Mutating a nanobody against a HigA family antidote protein

The target is an addiction module antidote protein of the HigA family from Verrucomicrobiota, possibly a single domain of it: MKTQSKSQTGAPDRLPNPHPGRILRKHFLEPLQMTQVQLHEATGIPTSRITELIKERRGITADTAIRLARVLGPHPQFWIGLQATYDLEEAMLSKGKEYDALKRYPMPAAVAA

The starting binder is a nanobody: QVQLQESGGGLVQAGGSLRLSCAASGTISKFQFIGWYRQAPGKERELVAGIIFREFPEYADSVKSRFTISRDNAKNTVYLQMNSLKPEDTAVYYCAARLLFGPRLDYWGQGTQVTVSS

Modelled complex:
């Protein structure tokens, strides 16, 4: 996790939000010793897109999630879920106060459950 | 309000072991990140080990193979097992966590001192 800013005392201003490309790089490609070219050949994802993903410059689309799941497992929902978690955390870190001010709409108990 | 409390620090000879504990007042399985940072005198605070996306342990290169992070969700506690300690591991160790929802996203403990003598 490298992208955190630091205060004058060396403490980070806030904890980093891990990108799903880090999971692909650190927990799939590196342990498998799989190159980006090999992943491209197996999935059909362009090498430039793979590079942007593992450099954390691009998110995981549904197409990418399906292709990664077919080749690396476990299932597309795993890859989409990492992206969804990342997006939610980014939003909360930037606009959390705004979201916290929204009020719950009154709902019948059966719908609210 | 979530609180993090570290324990298990102390003085140990080089080559020895320590186990740090971070007790949380909330449910740790909901933290998207929970882990350990350390700060040596005159140095910046750095990541030591963490569990990201609630599932994936990661380690700084300098401690890989020697340190192990784990958690016990029933006890709301995260552990850092530190083996083969070296003088350069001397630092204040801080527990840190991120909660996705709530009034505050980032939580830090007060720190526990680890001193490794040669």
């Amino acid at each position: 996790m490298k992208t955190q800013s630091k205060s004058q005392t060396g403490a980070p201003d806030r904890l980093p939000n891990p990108h799903p490309g880090r999971i692909l790089r650190k927990h799939f490609l590196e342990p498998l010793q799989m190159t980006q070219v090999q992943l491209h050949e197996a999935t059909g994802i362009p090498t430039s897109r793979i590079t942007e993903l593992i450099k954390e410059r691009r998110g995981i689309t549904a197409d990418t999630a399906i292709r990664l799941a077919r080749v690396l497992g476990p299932h597309p929902q795993f890859w989409i879920g990492l992206q969804a978690t990342y997006d939610l955390e980014e939003a909360m870190l930037s606009k959390g106060k705004e979201y916290d001010a929204l009020k719950r709409y009154p709902m019948p108990a059966a719908v609210a459950a | 309000q979530v609180q993090l409390q570290e324990s298990g620090g102390g003085l140990v000879q080089a080559g020895g072991s320590l186990r740090l504990s971070c007790a949380a007042s909330g449910t740790i399985s909901k933290f998207q990140f929970i882990g350990w940072y350390r700060q040596a005198p005159g140095k910046e605070r750095e990541l030591v080990a963490g569990i990201i996306f609630r599932e994936f342990p990661e380690y700084a290169d300098s401690v890989k193979s020697r340190f192990t992070i784990s958690r016990d969700n029933a006890k709301n506690t995260v552990y850092l097992q530190m083996n083969s300690l070296k003088p350069e591991d001397t630092a204040v160790y801080y527990c840190a966590a991120r909660l996705l929802f709530g009034p505050r996203l980032d939580y830090w403990g007060q720190g526990t001192q680890v001193t490794v003598s040669s």

The site combines an N-terminal loop, including target Pro12, Leu15 and Pro18, with helices presenting nonpolar Ile23, Phe78 and Met92 among polar Arg22, His27, Thr85 and Glu89. Numbering is sequential along each chain and follows no antibody scheme.

All structures and binding changes here are computed predictions, not measurements. Each trial mutates the template, meaning the best design so far.

1. Would P57V+E58Q+R98A hurt how this binder sticks to the target? Result: Yes, it's predicted to hurt badly. In the template, binder Glu58 forms a salt bridge with target Arg22, and binder Arg98 hydrogen-bonds to the backbone of target Leu15 and Pro16. Removing both charges may be costly, but the variant cannot be placed reliably and no single mutation can be blamed.

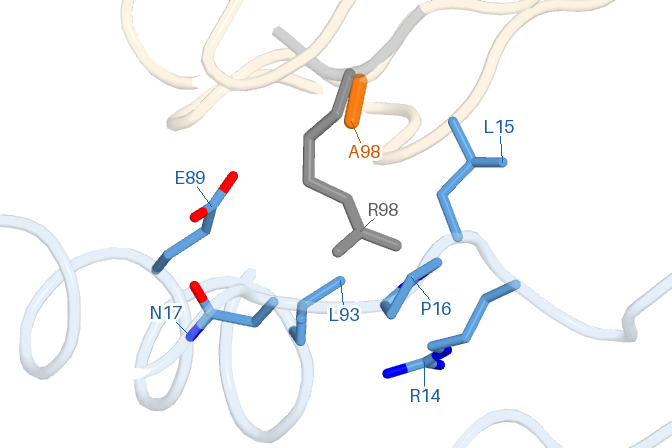
R98A near target Leu15, Pro16 and Glu89, with the old side chain gray, the new one orange and target residues blue. Each close-up shows one of several predicted models, with close polar atoms joined by dashes; the description keeps to bonds found in a majority of the models.

2. Does the Q32L+F53A+R98M variant still hold onto the target as well as before? Result: No, it is expected to hold on far less well. Alanine lacks the binder Phe53 ring that rests against target Pro18, Ile23 and Leu82, and methionine cannot donate Arg98's hydrogen bonds. Either loss could matter, though no trustworthy complex emerges to show it.

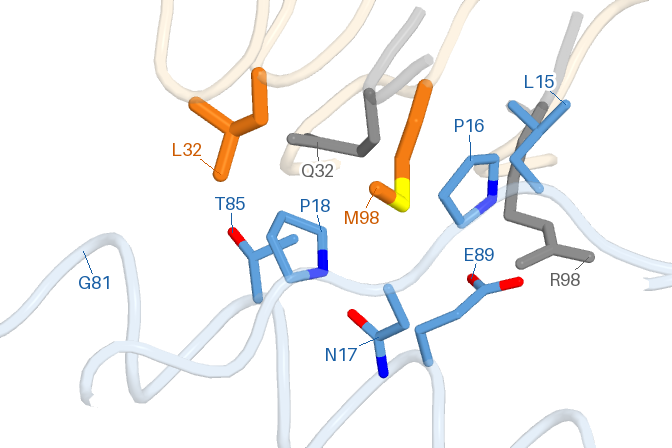
R98M and Q32L beside target Leu15, Pro16, Thr85 and Glu89.

3. Would the I52P variant hurt the binder's grip? Result: Yes, it would greatly weaken predicted binding. Binder Ile52, in CDR2, touches target Met1, Pro18 and Ile23, whereas the variant's placement is uncertain. Proline restricts the backbone and lacks an amide hydrogen, so it may distort this loop.

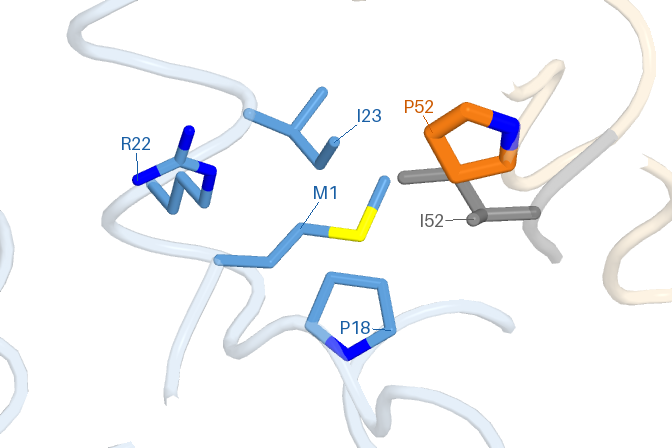
I52P with target Met1, Pro18, Arg22 and Ile23.

4. Should F101W be avoided? Result: Not necessarily; it's predicted to be about neutral. Binder Phe101, in CDR3, lies against target Met92. Tryptophan keeps that contact and also reaches target Tyr99, with no evident benefit, so the template stays unchanged.

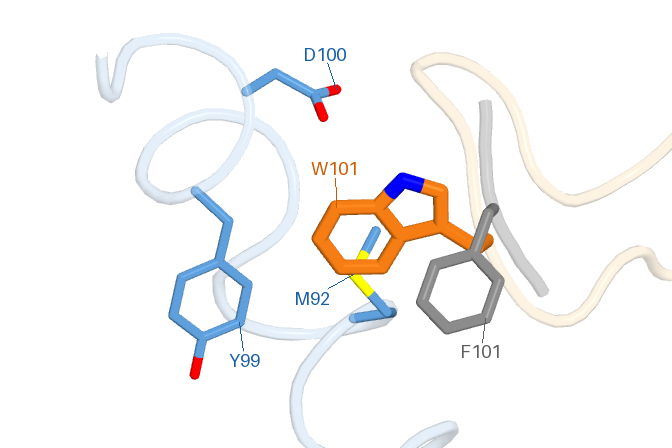
F101W near target Met92, Tyr99 and Asp100.

5. Does the Q32K+R104Y variant bind more tightly than the template? Result: Yes, more tightly, as modelled. In CDR1, binder Gln32 simply touches target Glu89, while lysine forms a salt bridge with it and hydrogen-bonds to target Asn17 and the Thr85 backbone. In CDR3, Arg104 has no stable partner, while tyrosine lies against target Glu89 and Met92. Both plausibly contribute, and both enter the template.

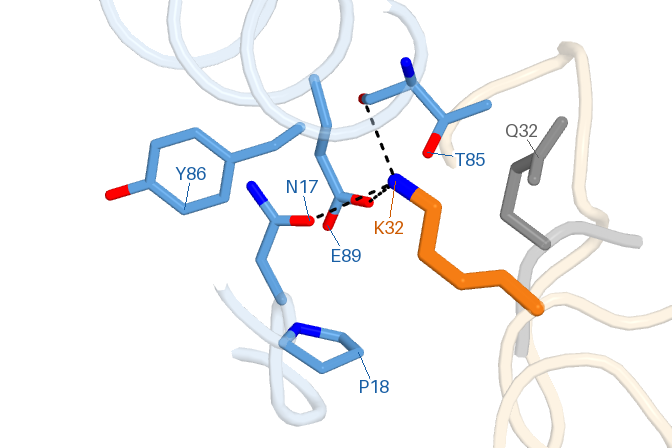
Q32K among target Asn17, Pro18, Thr85 and Glu89.

6. Would F56S hurt how the binder sticks? Result: Yes, it's predicted to hurt a great deal. Binder Phe56, in CDR2, nestles among target Ile23, His27, Phe28 and Phe78. Serine keeps none of these contacts, and the binder shifts. This largely aromatic patch appears to need a bulky nonpolar partner.

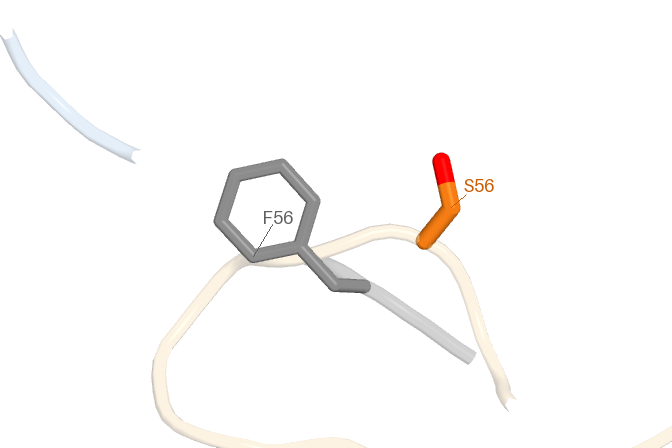
F56S, with no target residue near enough to be drawn.

7. Does the F56E+Y104S variant hold on as well as the template? Result: No, its computed hold is much weaker. Glutamate at binder position 56 also loses the aromatic patch, and the binder again moves. Ser104 keeps target Glu89 but loses Met92. Given trial 6, removing Phe56 may be explanation enough.

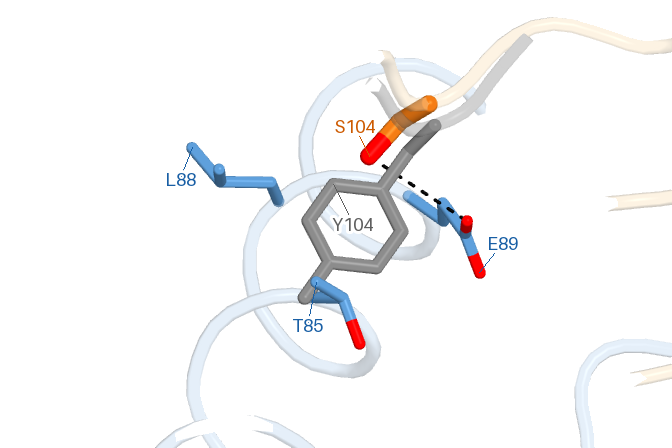
Y104S beside target Thr85, Leu88 and Glu89.

8. Would the E58H+R98H variant hurt the binder's grip? Result: Yes, modelled binding weakens sharply. In the template, binder Glu58 pairs with target Arg22 and binder Arg98 with target Glu89. Histidine is mostly uncharged and probably replaces neither salt bridge, although the variant's own contacts cannot be read reliably.

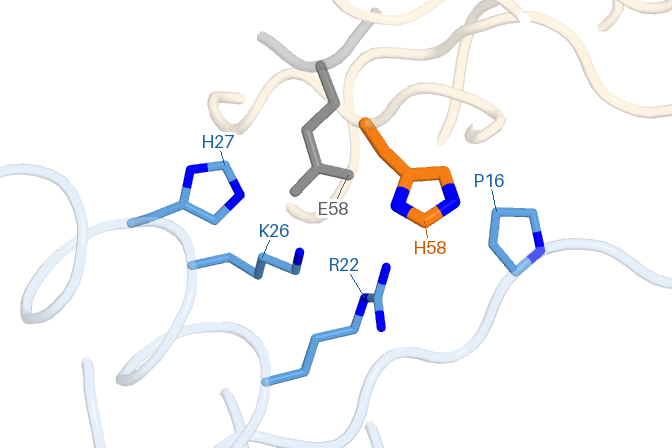
E58H near target Arg22, Lys26 and His27.

9. Should L100I+Y104A be avoided? Result: Yes, predicted binding drops. Both leucine and isoleucine at CDR3 position 100 touch target Thr85. Alanine at 104, however, only grazes target Met92, where tyrosine covers it and Glu89. The missing ring is the likelier cause, though it is not tested alone.

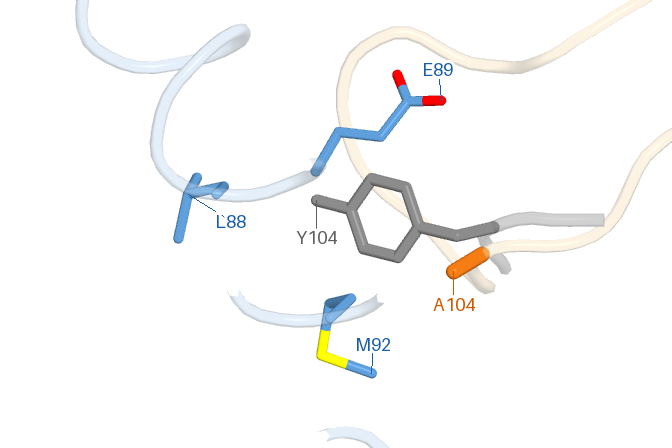
Y104A with target Leu88, Glu89 and Met92.

10. Does the I52K+D106W variant bind more tightly than the template? Result: No, it is expected to bind far less tightly. Binder Ile52 meets target Pro18, and Asp106, in CDR3, hydrogen-bonds to the backbone of target Leu15. Lysine brings charge to a nonpolar contact, and tryptophan replaces a small acceptor with bulk. Without a dependable structure, both remain suspects.

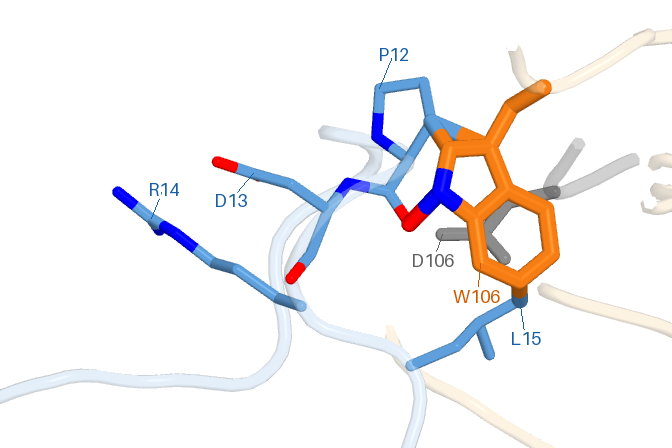
D106W beside target Pro12, Asp13, Arg14 and Leu15.

11. Would R98Y+F101S+D106H hurt how the binder sticks? Result: Yes, it's predicted to hurt severely. Binder Tyr98 touches target Leu15 and Pro16 but lacks the salt bridge to Glu89. Binder Ser101 loses target Thr85, His106 loses the hydrogen bond to target Leu15, and the binder shifts. Simple contact seems a poor substitute for these polar links.

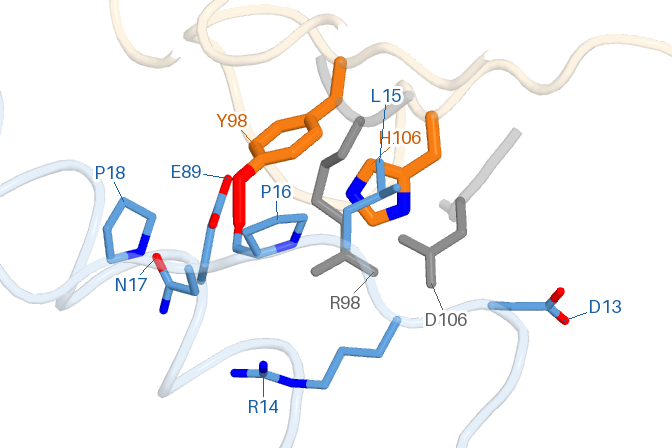
R98Y and D106H near target Arg14, Leu15, Pro16 and Glu89.

12. Does the R54G+E55R+R98K variant hold on as well as before? Result: Yes, and even better, by prediction. Binder Lys98 keeps the salt bridge to target Glu89 and hydrogen-bonds to the Leu15 and Pro16 backbone, as arginine does in the starting design but not in the template. That may outweigh sitting near positive target Arg14. In CDR2, position 54 has no lasting contact either way, and Arg55 only brushes target Pro74 and Phe78. All three mutations carry forward, their separate effects unknown.

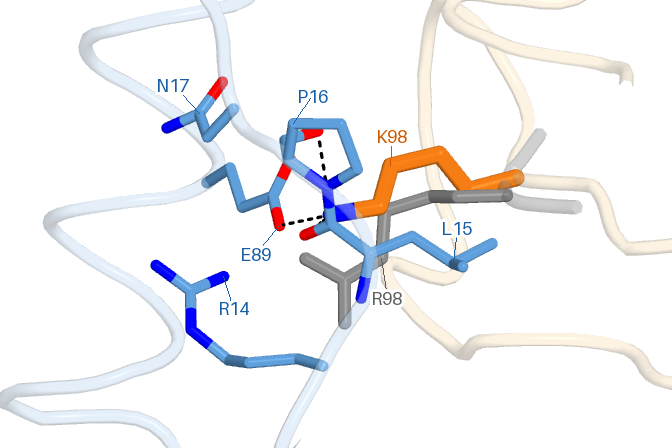
R98K among target Arg14, Leu15, Pro16 and Glu89.

13. Would the I52L variant hurt the binder's grip? Result: No, it is predicted to improve it. Binder Ile52 touches target Met1 and Pro18, and leucine only Pro18, so the contacts do not explain the gain. Leu52 joins the template.

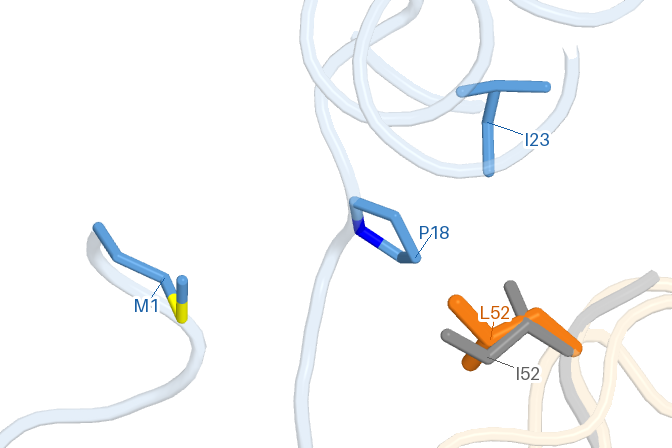
I52L with target Met1, Pro18 and Ile23.

14. Should R55S be avoided? Result: Not necessarily; computed binding is about the same. Binder Arg55 only skims target Phe78, and serine makes no lasting contact, suggesting that this side chain contributes little. The template keeps arginine.

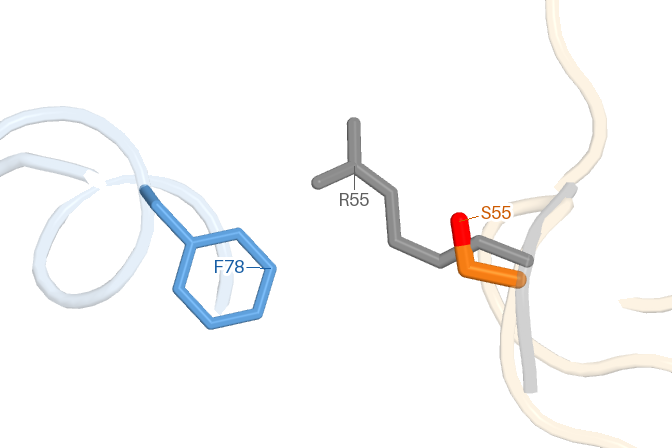
R55S near target Phe78.

15. Does the E58G+A96T+Y107R variant bind more tightly than the template? Result: No, far less tightly, as modelled. Glycine removes binder Glu58's salt bridge to target Arg22 and its hydrogen bond to His27. In CDR3, Thr96 touches target Leu15 as alanine does, and Arg107 gives up only a faint contact with it. Position 58 is therefore the likeliest cause, though not isolated.

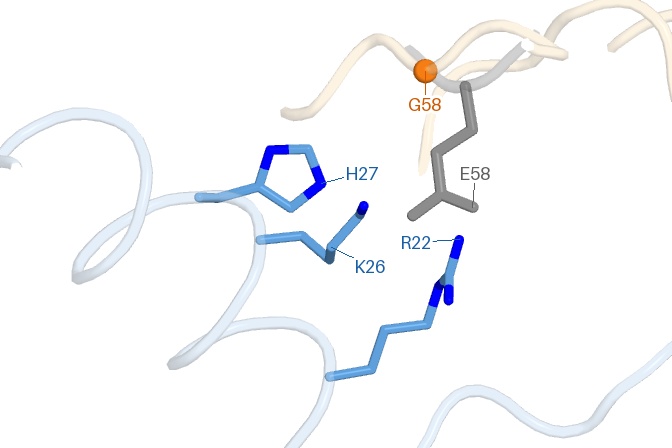
E58G beside target Arg22, Lys26 and His27.

16. Would L52P+R55F hurt how the binder sticks? Result: Yes, it's predicted to hurt greatly. Binder Pro52 only grazes target Pro18 and Ile23, where leucine rests against Pro18, and Phe55 finds no stable partner. Trials 3 and 14 point toward proline as the main problem.

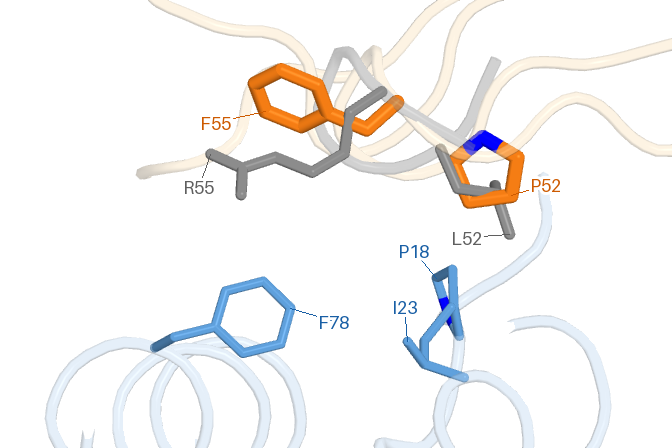
L52P and R55F with target Pro18, Ile23 and Phe78.

The best design overall comes from trial 13 and carries Q32K+I52L+R54G+E55R+R98K+R104Y. It is predicted to bind far better than the starting nanobody.

Its sequence is: QVQLQESGGGLVQAGGSLRLSCAASGTISKFKFIGWYRQAPGKERELVAGILFGRFPEYADSVKSRFTISRDNAKNTVYLQMNSLKPEDTAVYYCAAKLLFGPYLDYWGQGTQVTVSS

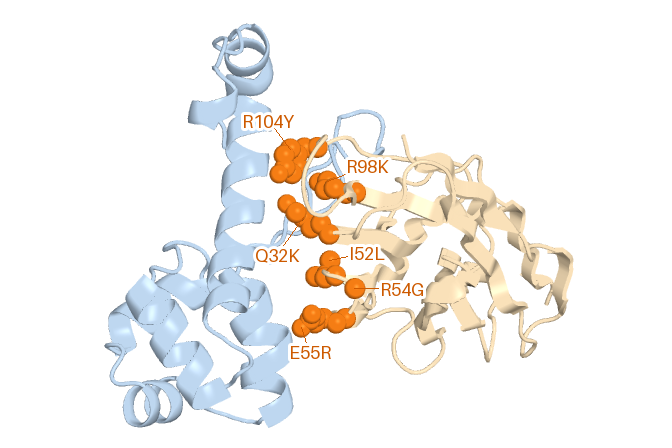
The whole final complex, with the target pale blue, the binder pale orange and side chains that differ from the start as orange spheres.

So what does this target want from a binder? On the helices, the predictions favor matched charges: binder Lys32 and Lys98 facing target Glu89, and binder Glu58 facing target Arg22 and His27. They also favor aromatic rings, with binder Phe56 in the patch around target Phe28 and Phe78, Phe53 against target Ile23 and Leu82, and Tyr104 over target Glu89 and Met92.

Along the target's loop, they favor leucine at binder position 52 beside target Pro18, and side chains that can hydrogen-bond to the backbone, as binder Lys98 and Asp106 do. Framework Tyr37 and Trp108 also touch target Pro12 and Leu15, but go untested.

The predictions argue most directly against proline at binder position 52 and serine at 56, each tried alone. They also disfavor removing the charges at 58, 98 and 106 or the rings at 53 and 104, although that evidence comes only from combined mutations. Serine at 55 and tryptophan at 101 appear tolerated, with no predicted gain.